Researcher: The target is a DUF4325 domain-containing protein from a Nitrospirota bacterium.
Target sequence: MDVRHITLFDLIGPVCSTAAAGRQINQMVQTLLNEGCSVKLDFHGVRLVTPSFYEAVVQDLYSVFQEDDLHPRFSLMNLPISFPRHPDITPP
Starting nanobody sequence: QVQLQESGGGLVQAGGSLRLSCAASGSVYGILFMGWYRQAPGKQREFVAISSSKSTDYAGSVKGRFTISRDNAKNTVYLQMNSLEPEDTAVYYCNVLDGSAGYWGQGTQVTVSA

Predicted starting complex, target first:
């Protein structure tokens, strides 16, 4: 199992703010998941994540991938403290 | 508004090489990353490679065979594709994040014959 660590600060910088940017990351994530990788999106250094960016990043992941396959293979790390944190946001 | 001009596609035999180019022009605000995606007929668009000032990443299917590079002075990204295989056949799309706005090229066809 290959684990792909994607550092969003290095790609986008301190503000992850638009659905357009989120959709680009979503397509990367889906490709890597379809290849059998696990994906960790690392938000260290990111000061702001908007709901529109977040929703675009995770769009369709929970409907395209089976729950027990996705849960161990996709995670978000180091979300900024200002982003609302709910235990149920992360896929099971 | 940013315009993307892709070039370098074509027909090549398996084992061969191609180099794709994509130049960003127009009202460029500040490019954060540039990259390549591809789509074969009947399949979903998939990630190939991405480059920012601080990082580079590849899809597993192309790692070791493809190399992304940038000429920041020209706002141009390149994809060197070596050891091409028939499964690399697809339309290749340039992708750019400029500020908060995402842009896609019109695509260039790459066909790899057995």
Every structure and every binding outcome discussed here is a computer prediction, and none has been measured. Residue numbers simply count along each chain as shown. The starting nanobody is the first parent. Asn95 sits in its CDR3. Is predicted binding better after Asn95Gln, or not?

Modeller: Not better. Asn95Gln is predicted to be far worse. In the parent, Asn95 hydrogen-bonds to the target's Gln24 and rests against it. With Gln95 the prediction settles on no reliable placement, so there are no new contacts to read. Glutamine carries the same amide group on a longer side chain, so the extra length may be what doesn't fit. The parent stays as it is.

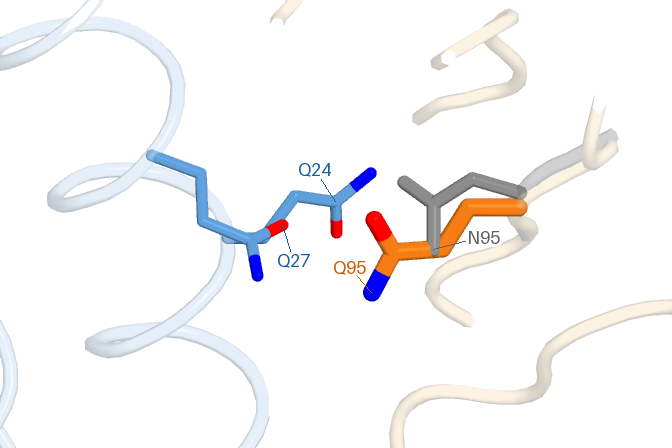
Asn95Gln in close-up, with the old side chain in gray, the new one in orange and the target's Gln24 and Gln27 in blue. Throughout, dashed lines are the polar contacts of just the one model drawn; only those that persist from model to model count as bonds in the text.

Researcher: Next is CDR2, where Ser55 makes only slight contact with the target's Asp10 and Leu11. Is the interaction with the target likely to be reinforced by Ser55Arg?

Modeller: Yes, Ser55Arg likely reinforces it, by a plain predicted margin. Arg55 hydrogen-bonds to the backbone of the target's His5 and to Thr7, and lies against Asp10 and Leu11. One contact goes: the binder's Asp57 no longer forms its salt bridge with the target's Arg4. The longer, polar side chain probably gains by reaching partners that serine can't. Arg55 is carried forward, so the parent now has it.

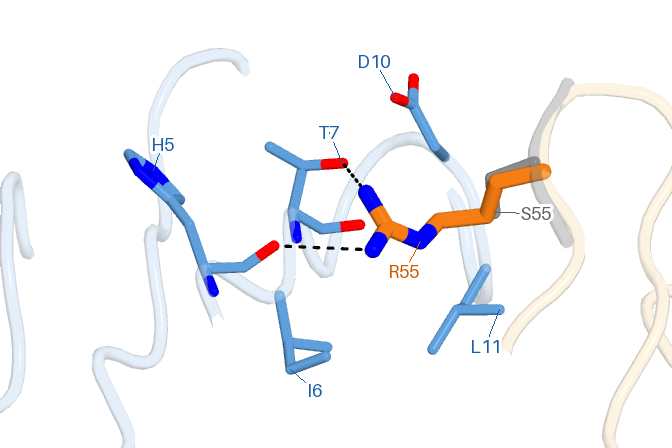
Ser55Arg in close-up, with the target's His5, Ile6, Thr7, Asp10 and Leu11.

Researcher: On that parent, two substitutions come together: Asp57Ile in CDR2 and Ala101Asp in CDR3. Does the double variant lose affinity for the target?

Modeller: No, the predicted affinity of Asp57Ile with Ala101Asp is about the same. Asp57 has only light contact with the target's Ile6 and Leu11, while Ile57 sits firmly against both and against Met28. In exchange, the binder's Arg55 gives up its hydrogen bonds to His5 and Thr7 for a salt bridge with Asp10, and the binder's Ile50 loses Leu11. Position 101 has no steady target contact before or after. The gains and losses may simply offset each other. The parent is unchanged.

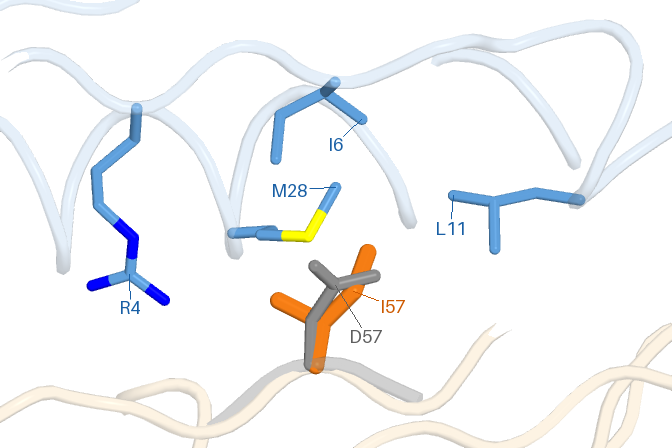
Asp57Ile in close-up, with the target's Arg4, Ile6, Leu11 and Met28.

Researcher: Take one of those alone, then. Could you give me your best estimate of whether Ala101Asp strengthens, weakens or preserves binding to the target?

Modeller: Ala101Asp preserves it, by this estimate. Neither Ala101 nor Asp101 holds a steady contact with the target, so this part of CDR3 probably tolerates the added negative charge because nothing on the target is close enough to respond to it. The parent keeps Ala101.

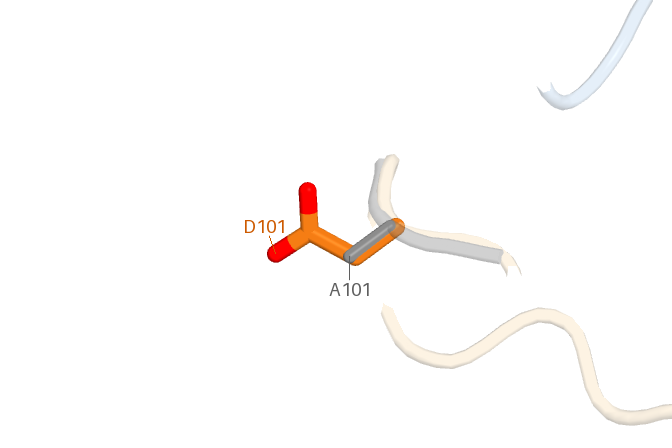
Ala101Asp in close-up, with no target residue near enough to be drawn.

Researcher: And the other half: is predicted binding better after Asp57Ile by itself, or not?

Modeller: Not better; Asp57Ile is predicted to leave binding about unchanged. The contacts shift just as they do in the double variant. Ile57 covers the target's Ile6, Leu11 and Met28, while Arg55 trades its bonds to His5 and Thr7 for the salt bridge with Asp10. So those shifts go with position 57, not 101. New nonpolar contact seems to pay for lost polar contact, and no more. Asp57 stays in the parent.

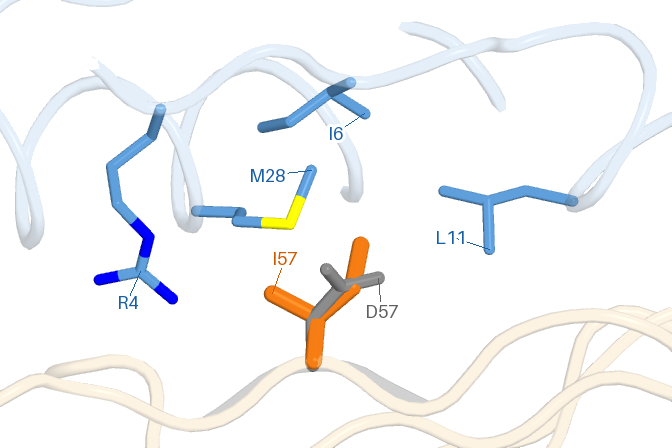
Asp57Ile on its own in close-up, with the target's Arg4, Ile6, Leu11 and Met28.

Researcher: Now Arg55Val in CDR2 together with Gly102Ser in CDR3, where Gly102 lightly touches the target's Ala20 and Gln24. Is the interaction with the target likely to be reinforced by this pair?

Modeller: No, Arg55Val with Gly102Ser likely undermines it, and the predicted drop is large. The parent's Arg55 holds His5, Thr7, Asp10 and Leu11 on the target. The variant has no dependable predicted pose, so what replaces those contacts is unknown. Valine can't make arginine's hydrogen bonds, which may contribute, but the round doesn't separate the two substitutions. Neither is kept.

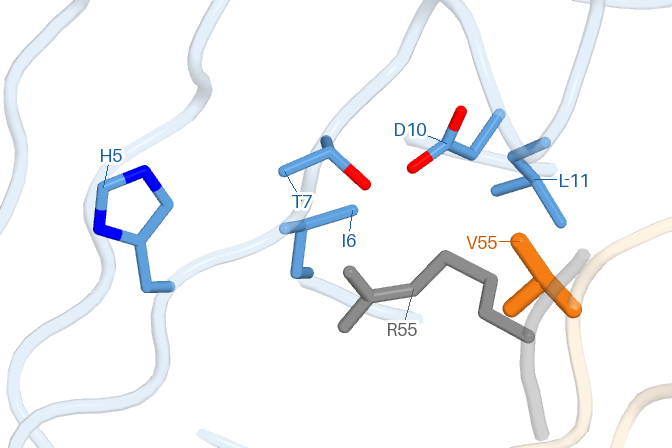
Arg55Val in close-up, with the target's His5, Ile6, Thr7, Asp10 and Leu11.

Researcher: Turn to CDR1. Phe33 rests on the target's Leu11, Ile12 and Gln24. Does the Phe33Ile variant lose affinity for the target?

Modeller: Yes, Phe33Ile is predicted to lose affinity, by a plain margin. Ile33 keeps only Leu11. Around it, the binder's Leu32 comes away from Ile12, Tyr37 loses its hydrogen bond to the backbone of Gln24, and Asn95 no longer rests on Gln24. Leu97 gains Ala20, which doesn't make up for that. Isoleucine is smaller than phenylalanine and has no ring, so it likely covers too little of the target here. Phe33 stays.

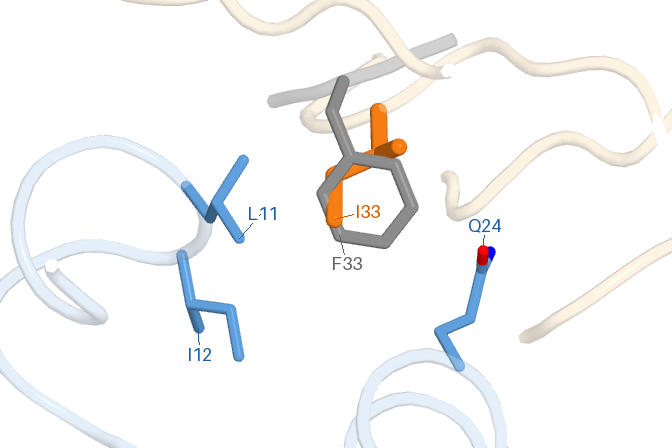
Phe33Ile in close-up, with the target's Leu11, Ile12 and Gln24.

Researcher: Could you give me your best estimate of whether Gly102Ser, taken alone this time, strengthens, weakens or preserves binding to the target?

Modeller: Gly102Ser weakens it, by this estimate, plainly but not drastically. That is despite a new hydrogen bond from Ser102 to the target's Gln24. The binder's Trp104 also moves its contact from Gln27 to Gln24. The contacts don't really explain the loss; glycine's lack of a side chain may matter here. Gly102 remains in the parent.

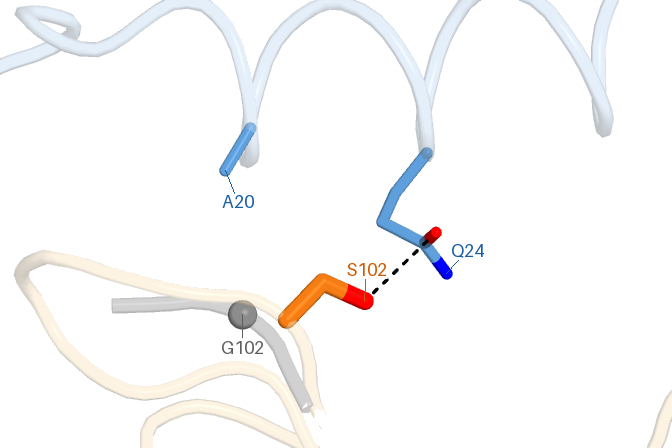
Gly102Ser in close-up, with the target's Ala20 and Gln24.

Researcher: Three at once on the same parent: Arg55Val and Asp57Ile in CDR2, with Ala101Asp in CDR3. Is predicted binding better after this set, or not?

Modeller: Better, yes: Arg55Val, Asp57Ile and Ala101Asp together give a plain predicted gain. Val55 gives up arginine's bonds to His5 and Thr7 but still rests on the target's Asp10 and Leu11. Ile57 covers Ile6, Leu11 and Met28, and Asp101 again touches nothing steadily. Two nonpolar side chains side by side probably suit the nonpolar residues there. With Arg55 in place, Asp57Ile and Ala101Asp are neutral singly and together, so the gain depends on Val55 being present, though Val55 alone is untested. All three are carried forward, and the parent now has Val55, Ile57 and Asp101.

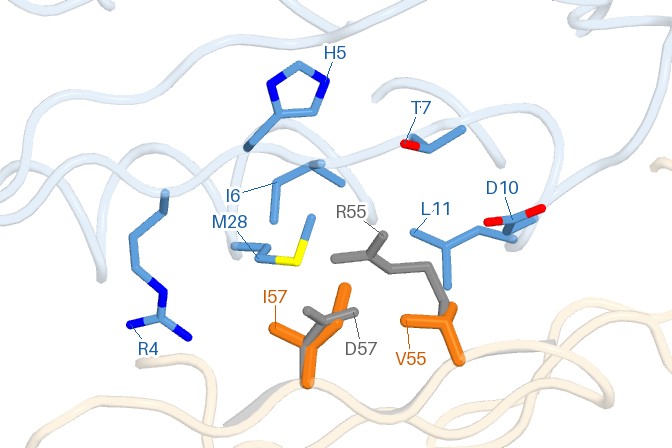
Arg55Val and Asp57Ile in close-up, with the target's Arg4, His5, Ile6, Thr7, Asp10, Leu11 and Met28.

Researcher: On the new parent, Gly30Asn in CDR1 joins Lys54Arg and Val55Ala in CDR2. Is the interaction with the target likely to be reinforced by these?

Modeller: No, Gly30Asn, Lys54Arg and Val55Ala together likely leave it as is, on the predictions. Position 30 has no steady target contact either way. Arg54 keeps Lys54's contact with the target's Asp10 and adds Phe9, while Ala55 keeps only a trace of Val55's hold on Asp10 and Leu11. The larger arginine may offset the smaller alanine, though the round can't confirm it. The parent is unchanged.

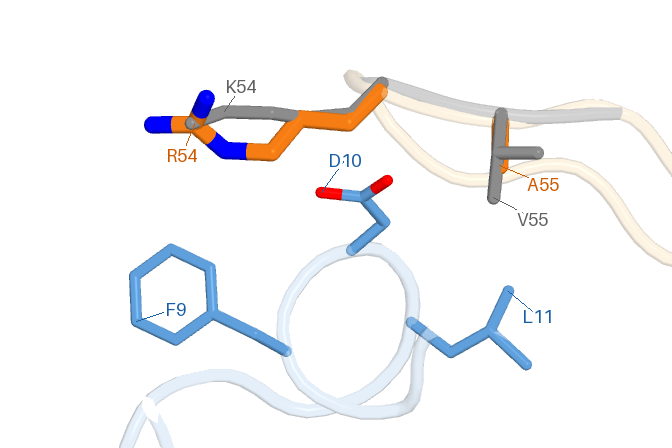
Lys54Arg and Val55Ala in close-up, with the target's Phe9, Asp10 and Leu11.

Researcher: Another triple: Leu32Ile in CDR1, with Val96Asp and Gly102Arg in CDR3. Does this variant lose affinity for the target?

Modeller: Yes, with Leu32Ile, Val96Asp and Gly102Arg much affinity is predicted to be lost. In the parent, Leu32 rests on the target's Ile12, while Val96 and Gly102 only brush Gln24, Gly102 also grazing Ala20. The variant's placement can't be trusted, so its contacts are unknown. Two new charges and a much bulkier residue 102 may be hard to accommodate, but no single substitution can be blamed. The parent keeps all three original residues.

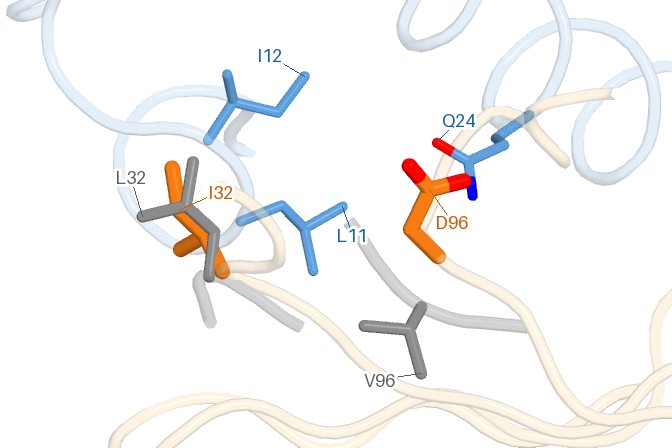
Leu32Ile and Val96Asp in close-up, with the variant laid onto the parent's pose and the target's Leu11, Ile12 and Gln24 drawn.

Researcher: Phe33Ile again, now on a parent with Val55, Ile57 and Asp101. Could you give me your best estimate of whether it strengthens, weakens or preserves binding to the target?

Modeller: Phe33Ile weakens it, by this estimate, and by a large margin. Phe33 lies against the target's Leu11 and Gln24; Ile33 holds Leu11 and Ile12 but loses Gln24. The binder's Ser100 gains contact with Thr18, which doesn't rescue the variant. Gln24 is lost from residue 33 on both parents, so the ring's larger surface probably matters there. Phe33 stays again.

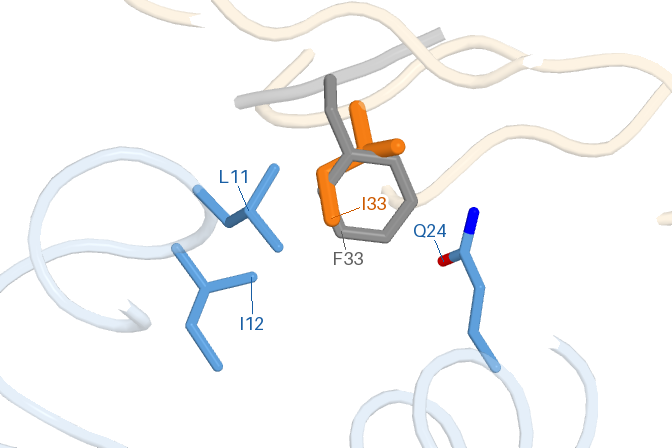
Phe33Ile on the newer parent in close-up, with the target's Leu11, Ile12 and Gln24.

Researcher: Back to CDR3, with Leu97Gly and Ser100His together. Leu97 rests on the target's Ile12 and Ala21, and Ser100 makes a backbone hydrogen bond to Thr18. Is predicted binding better after this pair, or not?

Modeller: Better, yes: Leu97Gly with Ser100His brings a plain predicted gain. Gly97 has no steady target contact, so leucine's are given up. His100 keeps the backbone bond to Thr18, rests on that residue too, and hydrogen-bonds to Ser17. Elsewhere in the binder, Phe33 moves from Leu11 to Ile12, Tyr37 gains contact with Gln24 and Arg45 with Gln27, while Ile57 loses Leu11 and Met28. A larger, polar side chain at 100 likely suits the target's serine and threonine, but the pair isn't separated. Both go forward, so the parent now adds Gly97 and His100.

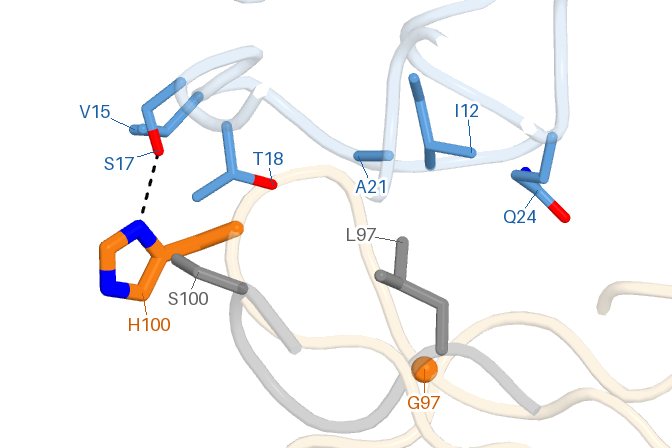
Ser100His and Leu97Gly in close-up, with the target's Ile12, Val15, Ser17, Thr18, Ala21 and Gln24.

Researcher: On that parent, Phe33Trp in CDR1 comes with Val55His and Ala59Leu in CDR2. Is the interaction with the target likely to be reinforced?

Modeller: No, Phe33Trp, Val55His and Ala59Leu together likely undermine it, with a large predicted loss. Phe33 rests on the target's Ile12 and Gln24, Val55 on Asp10 and Leu11, and Ala59 lightly touches Arg4, Thr31, Leu32 and Glu35. No trustworthy pose comes back for the variant. All three new side chains are larger, so crowding is a fair guess, but which one does the harm is unresolved. The parent stands.

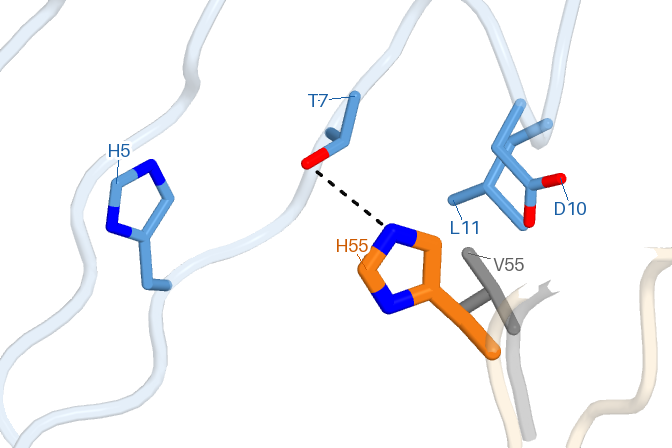
Val55His in close-up, with the target's His5, Thr7, Asp10 and Leu11.

Researcher: Position 33 by itself once more. Does the Phe33Asp variant lose affinity for the target?

Modeller: Yes, Phe33Asp is predicted to lose a great deal of affinity. The ring against Ile12 and Gln24 is gone, and the variant can't be placed with confidence. A small, negatively charged side chain is likely a poor match for the target's nonpolar Ile12. Phe33 is kept.

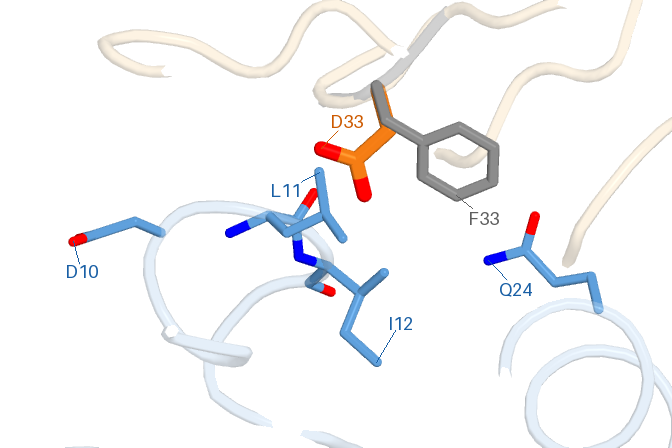
Phe33Asp in close-up, with the variant laid onto the parent's pose and the target's Asp10, Leu11, Ile12 and Gln24 drawn.

Researcher: Then Ile57Lys in CDR2 with Gly99Ser in CDR3. Could you give me your best estimate of whether the pair strengthens, weakens or preserves binding to the target?

Modeller: Ile57Lys with Gly99Ser weakens it, by this estimate, and heavily. In the parent, Ile57 lies on the target's Ile6, and Gly99 forms backbone-to-backbone hydrogen bonds with Ile12 and Ser17. The predicted pose of the variant is too uncertain to show what survives. Lysine may suffer from sharing a positive charge with the target's nearby Arg4, though Gly99Ser could equally be responsible. Neither is carried forward.

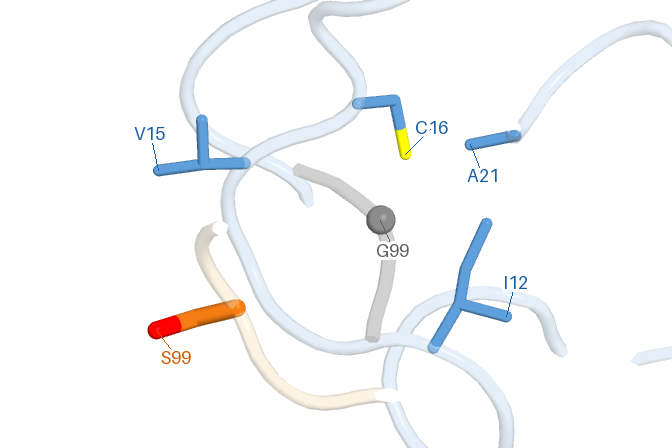
Gly99Ser in close-up, with the variant laid onto the parent's pose and the target's Ile12, Val15, Cys16 and Ala21 drawn.

Researcher: Leu32Phe in CDR1 with Gly99Ile in CDR3: is predicted binding better after these, or not?

Modeller: Not better. Leu32Phe with Gly99Ile is predicted to be far worse. Residue 32 touches the target only lightly in both versions. Ile99 loses glycine's backbone bonds to Ile12 and Ser17 and just grazes Ser17. The binder's His100 also loses its hydrogen bonds to Ser17 and Thr18, and Tyr37 its contact with Gln24; a new bond from Asn95 to Gln24 doesn't compensate. Isoleucine's bulk may disturb the loop where glycine fits, but the two substitutions aren't separated. The parent is unchanged.

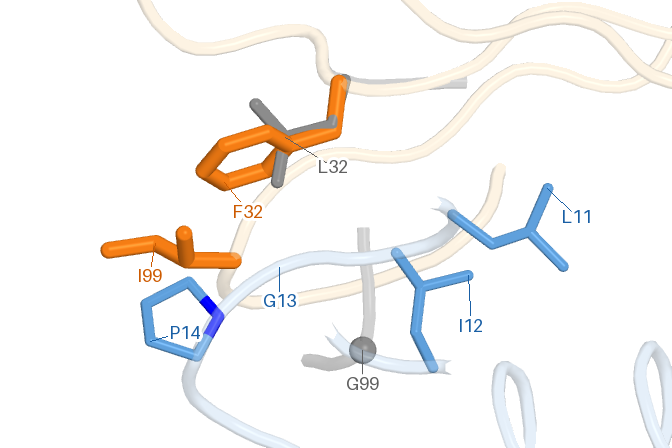
Gly99Ile and Leu32Phe in close-up, with the old binder laid onto the new pose and the target's Leu11, Ile12, Gly13 and Pro14 drawn.

Researcher: Asp98, also in CDR3, lightly touches the target's Ile12 and Ala21. Is the interaction with the target likely to be reinforced by Asp98Asn?

Modeller: No, Asp98Asn likely leaves it as is, with predicted binding about the same. Asn98 touches the same two residues just as lightly. The binder's Asn95 gains a hydrogen bond to Gln24, while His100 no longer rests on Thr18. The negative charge probably counts for little, since both residues it touches are nonpolar. Asp98 stays in the parent.

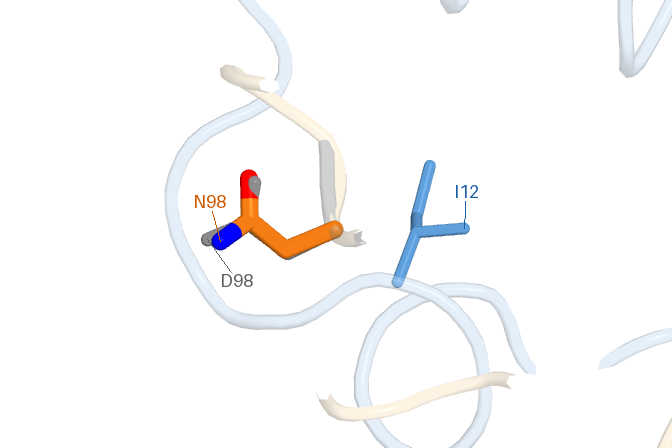
Asp98Asn in close-up, with the target's Ile12.

Researcher: So which design comes out ahead, and how does it differ from the start?

Modeller: The parent as it now stands, with Ser55Val, Asp57Ile, Leu97Gly, Ser100His and Ala101Asp. It is predicted to bind far better than the starting nanobody, in a confidently predicted pose.
Final nanobody sequence: QVQLQESGGGLVQAGGSLRLSCAASGSVYGILFMGWYRQAPGKQREFVAISSSKVTIYAGSVKGRFTISRDNAKNTVYLQMNSLEPEDTAVYYCNVGDGHDGYWGQGTQVTVSA

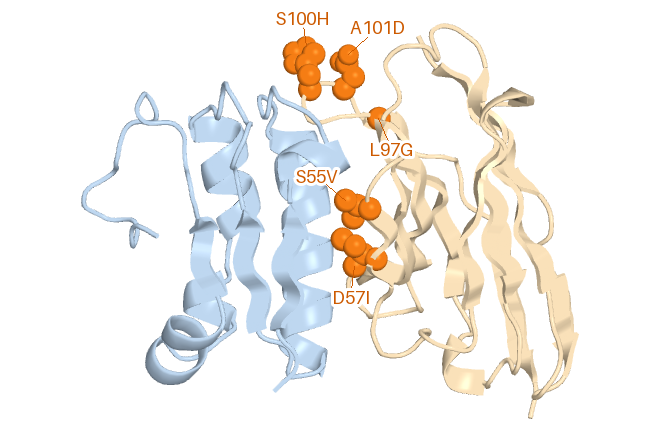
The whole final complex, with the target in pale blue, the binder in pale orange and the side chains that differ from the start as orange spheres.

Researcher: What does this target want from a binder?

Modeller: The predictions favor phenylalanine at 33, over the target's Ile12 and Gln24. Isoleucine and aspartate both fall short there, and tryptophan does so in company. In CDR2, they favor compact nonpolar side chains at 55 and 57, near Leu11 and Ile6. Arginine at 55 also improves on serine when Asp57 is present, but valine with Ile57 and Asp101 does better still. Lysine at 57 and histidine at 55 appear only in combinations that fail, so they are doubtful rather than excluded. Lys54, which pairs its charge with the target's Asp10, is worth keeping, with arginine a possible stand-in.

In CDR3, they favor asparagine over glutamine at 95, and glycine over serine at 102. Glycine at 99 looks important for the backbone bonds to Ile12 and Ser17, though both replacements come with a second substitution. Histidine at 100 suits Ser17 and Thr18, with the credit shared with Gly97. Positions 98 and 101 seem tolerant.

The framework contributes too: Tyr37 meets Gln24 and Gln27, Phe47 meets Met28 and Thr31, and Gly60 and Ser61 make backbone bonds to Glu35. None of these is varied here, so keeping them is the cautious choice. Above all, the predictions advise against trading away Phe33's ring or putting bulk or charge where a small or nonpolar residue already fits.